The site on this stress-response A/B barrel domain-containing protein posed a problem of mixed chemistry. Its helices exposed aromatic and aliphatic side chains among arginines, and an adjoining loop carried acidic groups, so a binder had to cover greasy surface while accommodating charges of both signs. All the structures and binding effects described here were computed, and none was measured.

The target sequence was: MFSLVSLVHLAEGAEGDVSAALGALEARVARTLPGTFNGGDLIAHFDFADEDSYRDVLPAIDAVLGGGGVTRADSAFYRHGRHGAADPGLATGVYRALLLSADRPVSRPVLDKFEAEMVRMPHYIPAIRNWRLSRVIEARGERRWTHVWEQEYASLEGLNGPYMLHPYHWARIDRWFDPECPDWMIDTRLCHSFCAFGRAVLTA

The starting design, a 69-residue minibinder, was: GNFYKLLAIIDGKLQKVKVILLDEDDDISFDDDGKFEFTAEAIVIDLKDKEERKGILTLKDNTFSVKKL

The two are predicted to dock like this:
């Protein structure tokens, strides 16, 4: 299973046309919620059974994202990585995506440690209902996106409270993102976006 | 030194602080049994005014706190 996530920045007045065009290509599309960081105005989420299916649709996707209704798009195509789904039936939740760039020479053991520490977070923070950490096959936009970190919460309170306040997040995870830390690996110019799709995306 | 940026309760307020553990062998550890308990002497640096003070950093009930020495 594969996905494409696109964080789409809209030209004025373009939401209806762009949303409809991406929906016609079978994306889940939703307006982003306040408080994103480089997160765009829409999140478009596509699922593909295989890479050929993605390649067949990609020219049409690129035509929409490169059209006059879009001022910037950051996209990542990825095979589904490590995941968990404690609440695959989540209907009114919040989908959150981070596009991350570890675009520096790092050793394989360091990269493996980062990924291992990230995926332990849902074990300590039950507010993360569904989650997936994936390595990017193909990136577009401002950076060479290397990872997509996806989560689903029952509400924004789960993100803003239990996730953001948890000691594991600060003591072990934040260090990968903070330029002052020796562990710093993730480019500070990441994308952080979230929306309400009306149903769970991270089901398996 | 070995330092962390944490959210901790100090003087009854949740604050973002830099802490430097005094014993270089100390490390904040987390395990699969779901209990995160830790206590160590630390230098605590307030990120707003850069004030340094010695204290006891404690992790209990999923919360960091600092008690001044």
């Amino acid at each position: 299973m594969f996905s494409l996530v696109s964080l789409v920045h809209l030209a004025e007045g373009a939401e209806g046309d762009v949303s409809a065009a991406l929906g016609a290509l079978e994306a889940r599309v939703a307006r982003t919620l306040p408080g994103t960081f480089n997160g765009g105005d829409l999140i478009a989420h596509f699922d593909f059974a295989d890479e050929d299916s993605y390649r067949d649709v990609l020219p049409a996707i690129d035509a929409v994202l490169g059209g006059g209704g879009v001022t910037r798009a950051d996209s990542a195509f990825y095979r589904h990585g490590r995941h968990g789904a404690a609440d695959p039936g989540l209907a009114t939740g919040v989908y959150r995506a981070l596009l991350l760039s570890a675009d520096r020479p790092v050793s394989r053991p360091v990269l493996d440690k980062f990924e291992a520490e990230m995926v332990r977070m849902p074990h300590y923070i039950p507010a993360i209902r569904n989650w997936r950490l994936s390595r990017v096959i193909e990136a577009r936009g401002e950076r060479r996106w290397t990872h997509v970190w996806e989560q689903e919460y029952a509400s924004l309170e789960g993100l803003n409270g239990p996730y953001m306040l948890h000691p594991y997040h600060w003591a072990r995870i934040d260090r990968w993102f903070d330029p002052e830390c020796p562990d710093w690996m993730i480019d500070t110019r990441l994308c952080h976006s979230f929306c309400a799709f009306g149903r769970a995306v991270l089901t398996a | 030194g070995n330092f962390y940026k944490l959210l901790a309760i100090i003087d009854g307020k949740l604050q973002k602080v830099k802490v430097i553990l005094l014993d270089e062998d100390d490390d904040i550890s987390f395990d699969d049994d779901g209990k995160f308990e830790f206590t160590a002497e630390a230098i605590v640096i307030d990120l707003k005014d850069k004030e340094e003070r010695k204290g006891i950093l404690t992790l209990k009930d999923n919360t960091f706190s600092v008690k001044k020495l």

Residues numbered above 100 belong to the target, and all others to the binder. At the start, the binder's first strand ran past target W170, A171 and R175 to the acidic pair D178 and E180. A binder loop set F30 among Y124, P167, Y168, A171 and R172, with D27 and D32 pairing with R172 and R120, while L59, N62 and F64 gathered around P167. Each round made one or more swaps in the incumbent, the best design up to that point, and was judged against it.

The first round tried N2D, at a loop asparagine that had no steady contact with the target. Predicted binding was essentially unchanged, and the swap was not kept. The aspartate did form a salt bridge with R175, but an ion pair near a chain end probably stayed wet and mobile enough to be worth little.

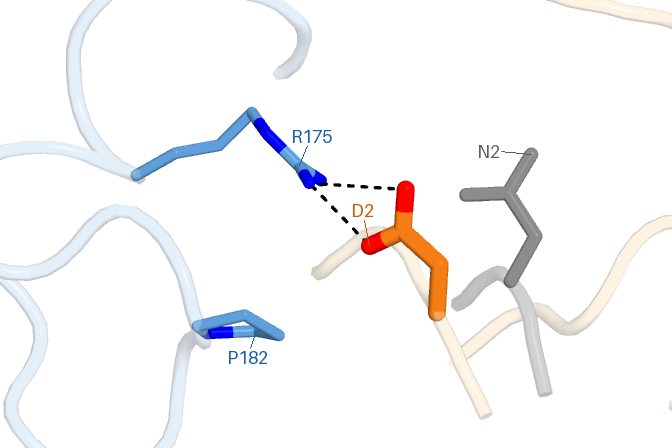
N2D is shown near target R175 and P182, with the old side chain in gray, the new one in orange and target residues in blue. Throughout, dashed lines are the polar contacts of just the one model drawn; the discussion ignores those that don't recur across predictions.

Round 2 combined K5E/L7W/D32E. K5 had formed salt bridges with D178 and E180, L7 had packed against L165 and W170, and D32 had paired with R120. The predicted effect was strongly negative, and the complex could no longer be modelled with confidence. A glutamate facing acidic residues could have been repelled, and the tryptophan may have been too large, but the swaps could not be judged separately.

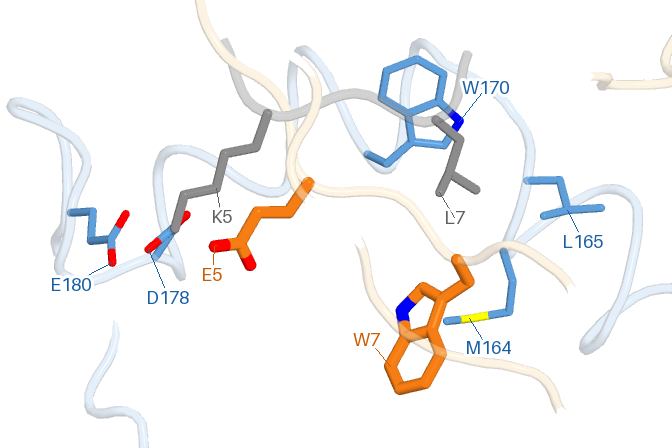
K5E and L7W are shown with target M164, L165, W170, D178 and E180.

Next came K5Y/K16R/T63M, replacing the same lysine, a second-strand lysine that lay against W170, and a threonine that only grazed P167. Predicted binding was much weaker, with no reliable placement of the binder. Tyrosine removed a positive charge and added bulk beside the acidic loop, though without a dependable structure the cause stayed open.

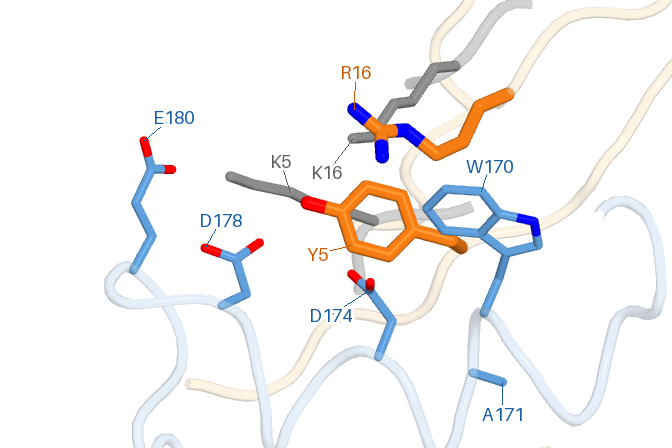
K5Y and K16R, laid onto the earlier design's pose, are shown with target W170, D174, D178 and E180.

Round 4 tried N2D/L7P/K16F. N2 was still without a partner, L7 touched L165 and W170, and K16 rested on W170. This set was expected to help, and it became the incumbent. D2 paired with R175 and touched P182, while P7 and F16 both packed against L165 and W170, although F3, K5 and L6 each gave up a contact. Since N2D alone had been neutral, the gain plausibly came from the other swaps, with proline and phenylalanine making a less polar cover for that hydrophobic patch.

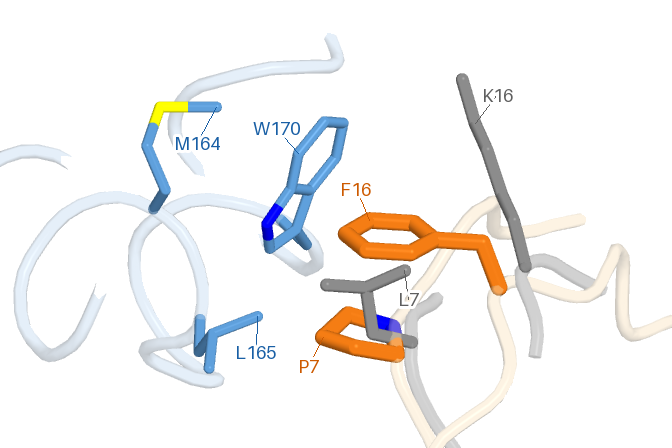
L7P and K16F are shown with target M164, L165 and W170.

In round 5, G34P replaced a loop glycine that had just brushed Y124. Predicted binding was stronger, and the proline was carried forward. It packed on H123, and the surrounding contacts rearranged: D32 took over from D31 in a backbone hydrogen bond with Y124, and F30 packed on that tyrosine as F36 left it. Proline restricts the backbone where glycine frees it, so it likely steadied the loop as well as adding contact surface.

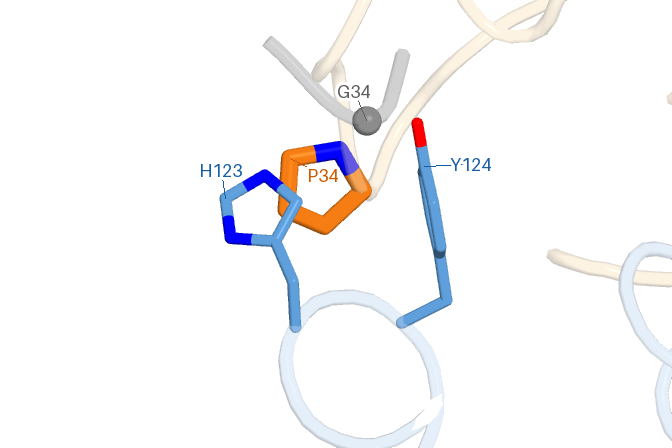
G34P is shown with target H123 and Y124.

Round 6 made the single swap K5H, at the lysine bridging D178 and E180. The prediction hardly moved, so lysine stayed. Histidine hydrogen-bonded to D178 and packed on E180, suggesting that a polar contact could stand in for a full positive charge here.

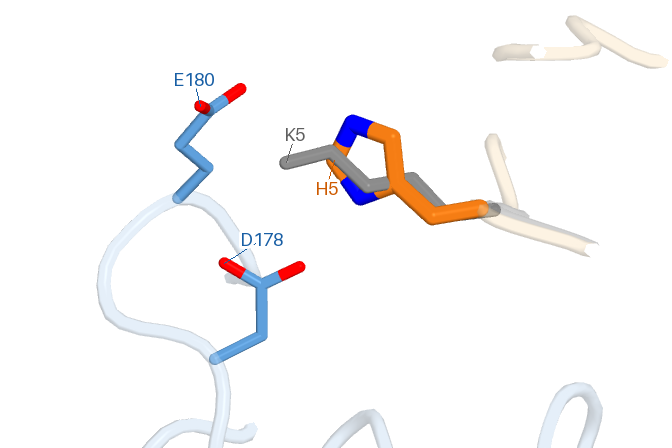
K5H is shown with target D178 and E180.

F3W followed in round 7. The phenylalanine had packed on E180 and C181 and made a backbone hydrogen bond with R175. The swap was expected to hurt badly, and it left no trustworthy model of the complex. The larger indole may not have fitted beside the acidic loop without displacing the strand, but no contacts were available to confirm this.

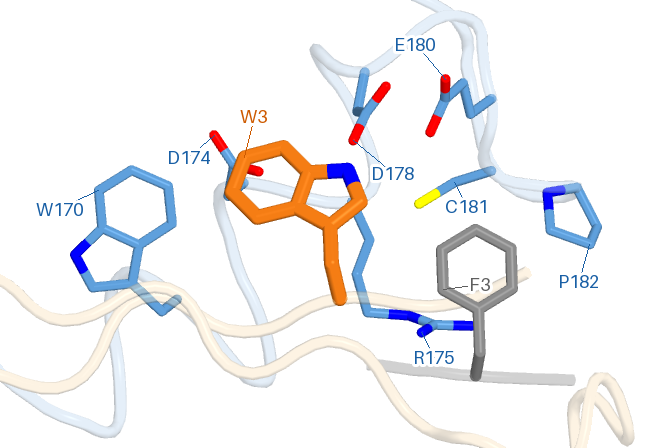
F3W, laid onto the earlier design's pose, is shown with target R175, D178, E180, C181 and P182.

Round 8 brought together F16I/L59R/N62A. F16 had lain on W170 and L59 on P167, while N62 had been at the fringe of H166 and P167. Predicted binding came out far weaker. I16 still reached W170, but R59 scarcely met P167 and A62 had no stable contact. Elsewhere, I28 lost its hold on A171 and R172, and K5 moved from E180 toward W170, A171 and D174. Putting a charge in the hydrophobic cover of P167 was a plausible cause, though it was not tested alone.

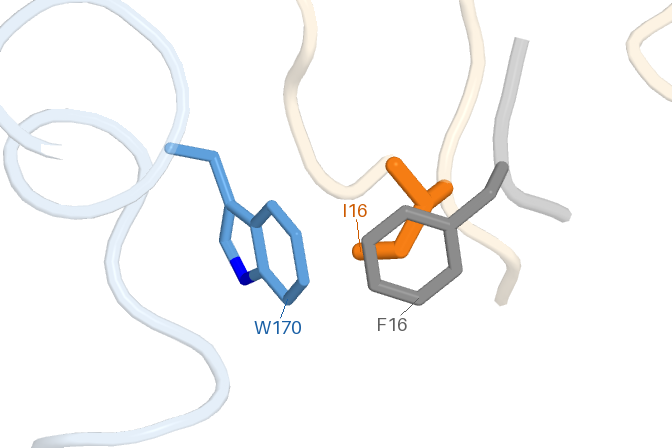
F16I is shown with target W170.

Round 9 changed only the ring resting on W170, with F16W. The predicted effect was negligible, and phenylalanine was retained. Tryptophan also packed on W170, while binder L14 lost contact with L165. The position evidently had room for a larger aromatic but gained nothing overall from it.

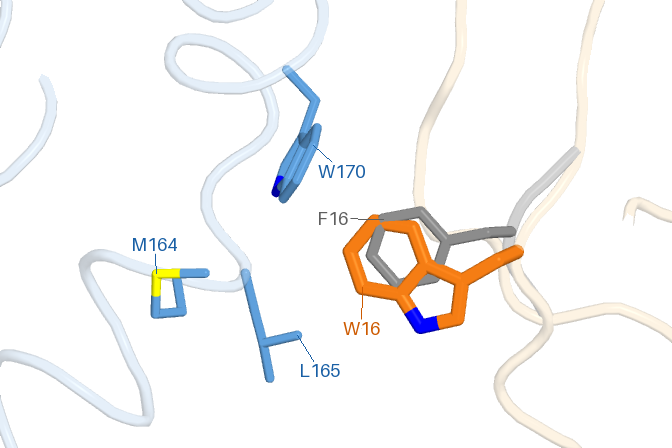
F16W is shown with target M164, L165 and W170.

In round 10, Y4K replaced the first-strand tyrosine that packed on A171. The predicted effect was negative, and large. The lysine lay against E180 and C181 instead, F3 and L6 moved onto A171, and both the D2 salt bridge and the F3 backbone hydrogen bond to R175 disappeared. The strand seemed to have slipped, which suggested that the tyrosine had helped fix its position on the target helix.

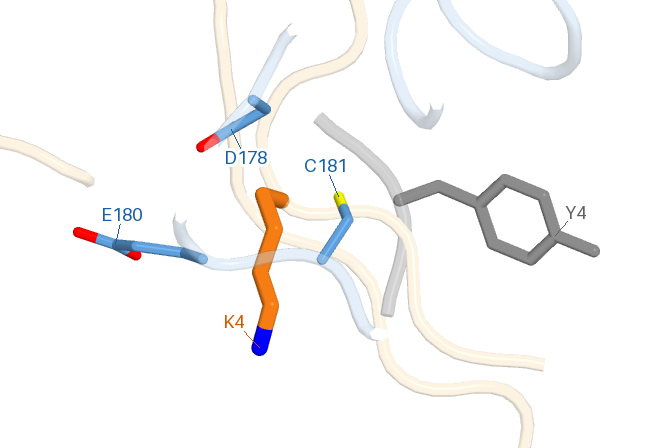
Y4K is shown with target D178, E180 and C181, with the old binder laid onto the new pose.

Round 11 tested F30Y, adding a hydroxyl to the ring enclosed by Y124, P167, Y168, A171 and R172. This was expected to hurt. The tyrosine gained a hydrogen bond to the Y168 backbone but no longer packed on P167 or A171, and D32 lost its backbone hydrogen bonds with H123 and Y124. Satisfying the hydroxyl apparently shifted the ring and its loop, costing more than the new bond returned.

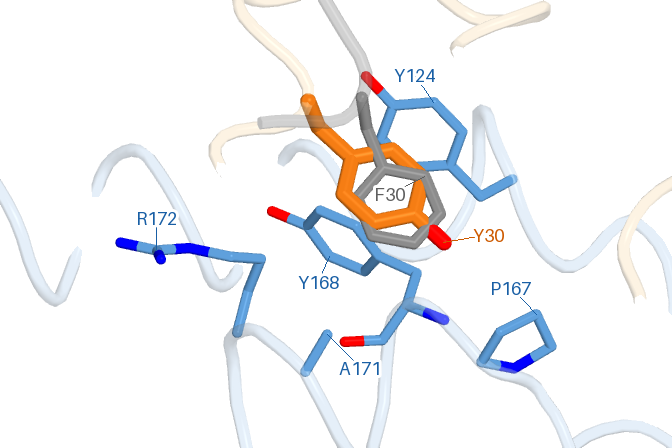
F30Y is shown with target Y124, P167, Y168, A171 and R172.

Round 12 introduced D2L/F3M/L6F. D2 had paired with R175, F3 had held R175 through a backbone bond while touching E180 and C181, and L6 had only skimmed W170. Much weaker binding was predicted. L2 lost the salt bridge, and M3 kept the backbone bond and E180 but not C181. F6 did pack on W170, yet L14 left L165 and D32 lost its bond with Y124. These scattered changes hinted at a shifted binder without singling out a swap.

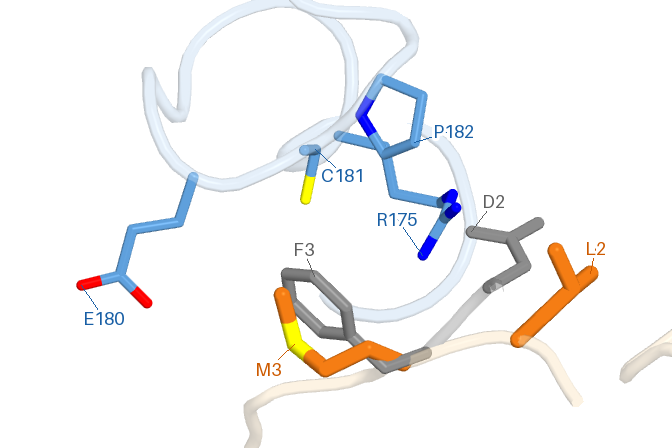
F3M and D2L are shown with target R175, E180, C181 and P182.

D2L appeared again in round 13, within D2L/D33I/P34A. Besides the aspartate paired with R175, this replaced D33, which lightly touched H123 and Y124, and the proline on H123. The predicted effect was severely negative, and the binder's position became uncertain. Losing the proline may have loosened the loop, as round 5 would suggest, but both aspartates had also given way to hydrophobic residues.

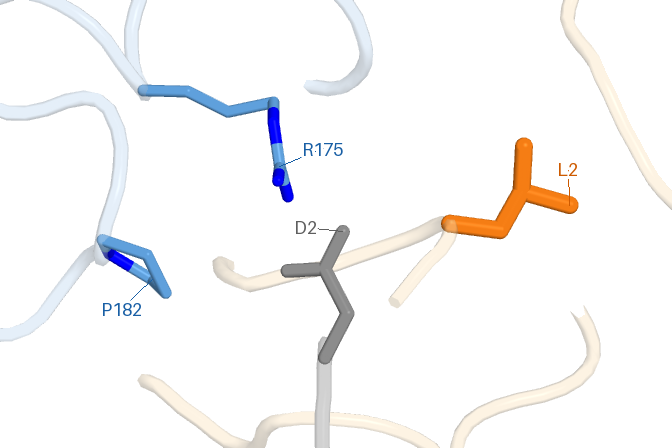
D2L, laid onto the earlier design's pose, is shown with target R175 and P182.

Round 14 tried L6M, at the leucine on the edge of W170. Predicted binding was about the same, and leucine remained. Methionine made equally slight contact with W170, and L14 came off L165. A flexible side chain of similar size seemed to offer nothing new.

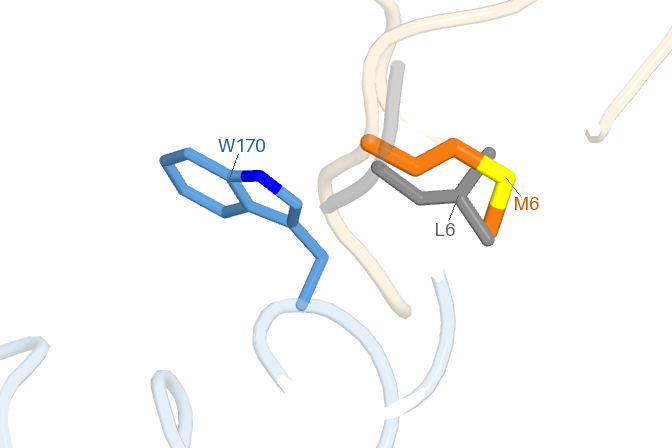
L6M is shown with target W170.

Round 15, P7L/F16K/D32E, restored the starting residues at two positions packed on W170 and lengthened the aspartate that engaged R120, H123 and Y124. Predicted binding was weaker. E32 kept all those interactions and added packing on R120. L7 touched L165 and W170, K16 touched W170, and L6 gained packing on W170 and A171, but L14 lost L165. The contacts did not readily explain the decline, although it agreed with round 4 in favoring the P7 and F16 combination.

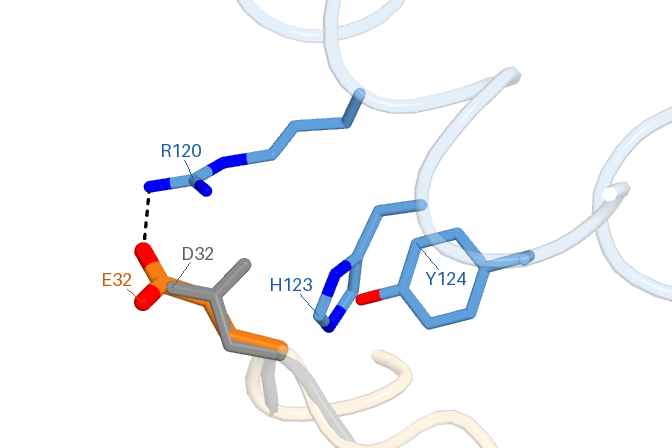
D32E is shown with target R120, H123 and Y124.

In round 16 the swaps were G1A/F3R/K18R. G1 had no lasting contact, F3 lay on E180 and C181 with its backbone bond to R175, and K18, on the second strand, barely reached E180. The predicted effect was positive, and this design became the incumbent. A1 remained free. R3 preserved the backbone bond and paired with E180, while R18 bridged both D178 and E180 as K5 gave up those salt bridges. L6 settled on W170 and A171, and N62 on P167, though F30 left A171. The arginines probably suited the acidic loop because their long chains could pack against it while their guanidinium groups met the carboxylates, but neither was tested alone.

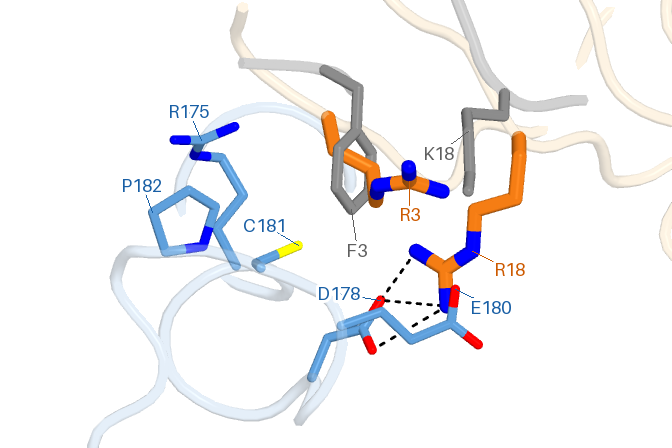
F3R and K18R are shown with target R175, D178, E180, C181 and P182.

Round 17 applied R3F/P7L/F16K, returning to starting residues at the arginine engaging R175 and E180 and at the pair resting on W170. These reversions were expected to hurt greatly. F3 packed on C181 and P182 with neither the salt bridge nor the backbone bond. L7 and K16 still touched W170, and K5 regained D178, but Y4 left R175 and L14 left L165. The loss was larger than in round 15, consistent with a contribution from R3, although the backgrounds differed.

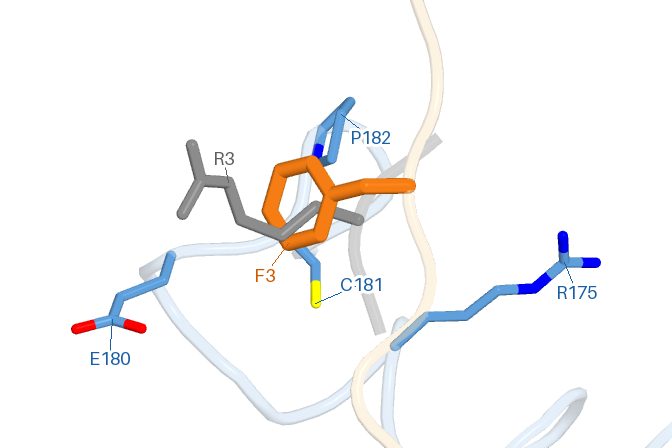
R3F is shown with target R175, E180, C181 and P182.

Round 18 tested L6A/P7Y/L14I, where L6 had packed on W170 and A171, P7 on W170, and L14 on L165. Predicted binding was far weaker, and no convincing arrangement of the complex emerged. Alanine removed hydrophobic surface, isoleucine changed the branching, and tyrosine added bulk at position 7, as tryptophan had in round 2. Any of these could have spoiled the fit.

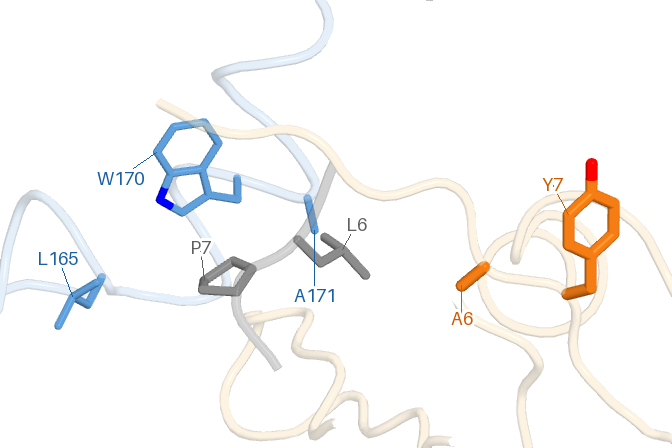
L6A and P7Y, laid onto the earlier design's pose, are shown with target L165, W170 and A171.

The best design overall was the one from round 16, carrying G1A/N2D/F3R/L7P/K16F/K18R/G34P. Its predicted binding was much stronger than that of the starting design, and its interface was modelled with confidence.

Its sequence was: ADRYKLPAIIDGKLQFVRVILLDEDDDISFDDDPKFEFTAEAIVIDLKDKEERKGILTLKDNTFSVKKL

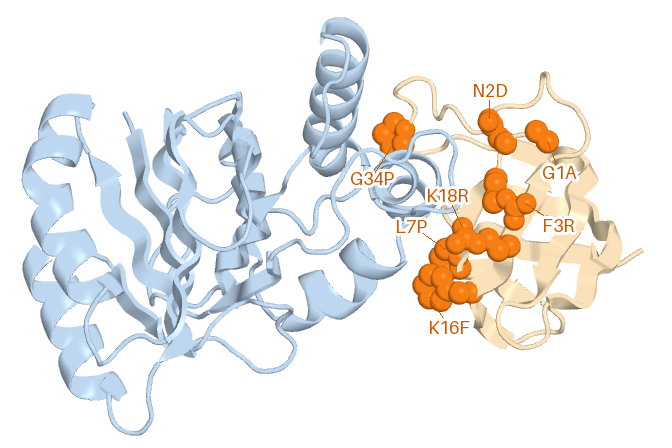
The final complex is shown with the target in pale blue, the binder in pale orange and the side chains that differ from the start as orange spheres.

Taken together, the predictions favored a close hydrophobic cover over target L165, W170 and A171. Binder Y4 appeared to position the first strand, supported by leucine or methionine at 6, proline at 7, leucine at 14 and phenylalanine or tryptophan at 16. They favored a plain phenyl ring at 30 between Y124, P167, Y168 and R172, and proline at 34 against H123, with L59 and F64 retained over P167. Around this core, the best design met charge with opposite charge: arginines at 3 and 18 faced D178 and E180, and aspartates at 27 and 32 faced R172 and R120. The backbone bond from position 3 to R175 persisted through every improvement, whereas the D2 salt bridge added little on its own.

The clearest things to avoid, according to the predictions, were tryptophan at 3, lysine at 4 and tyrosine at 30, each unfavorable as a single swap. Large aromatics at 7, glutamate or tyrosine at 5, leucine at 2 and arginine at 59 were also suspect, but had been tried only alongside other changes.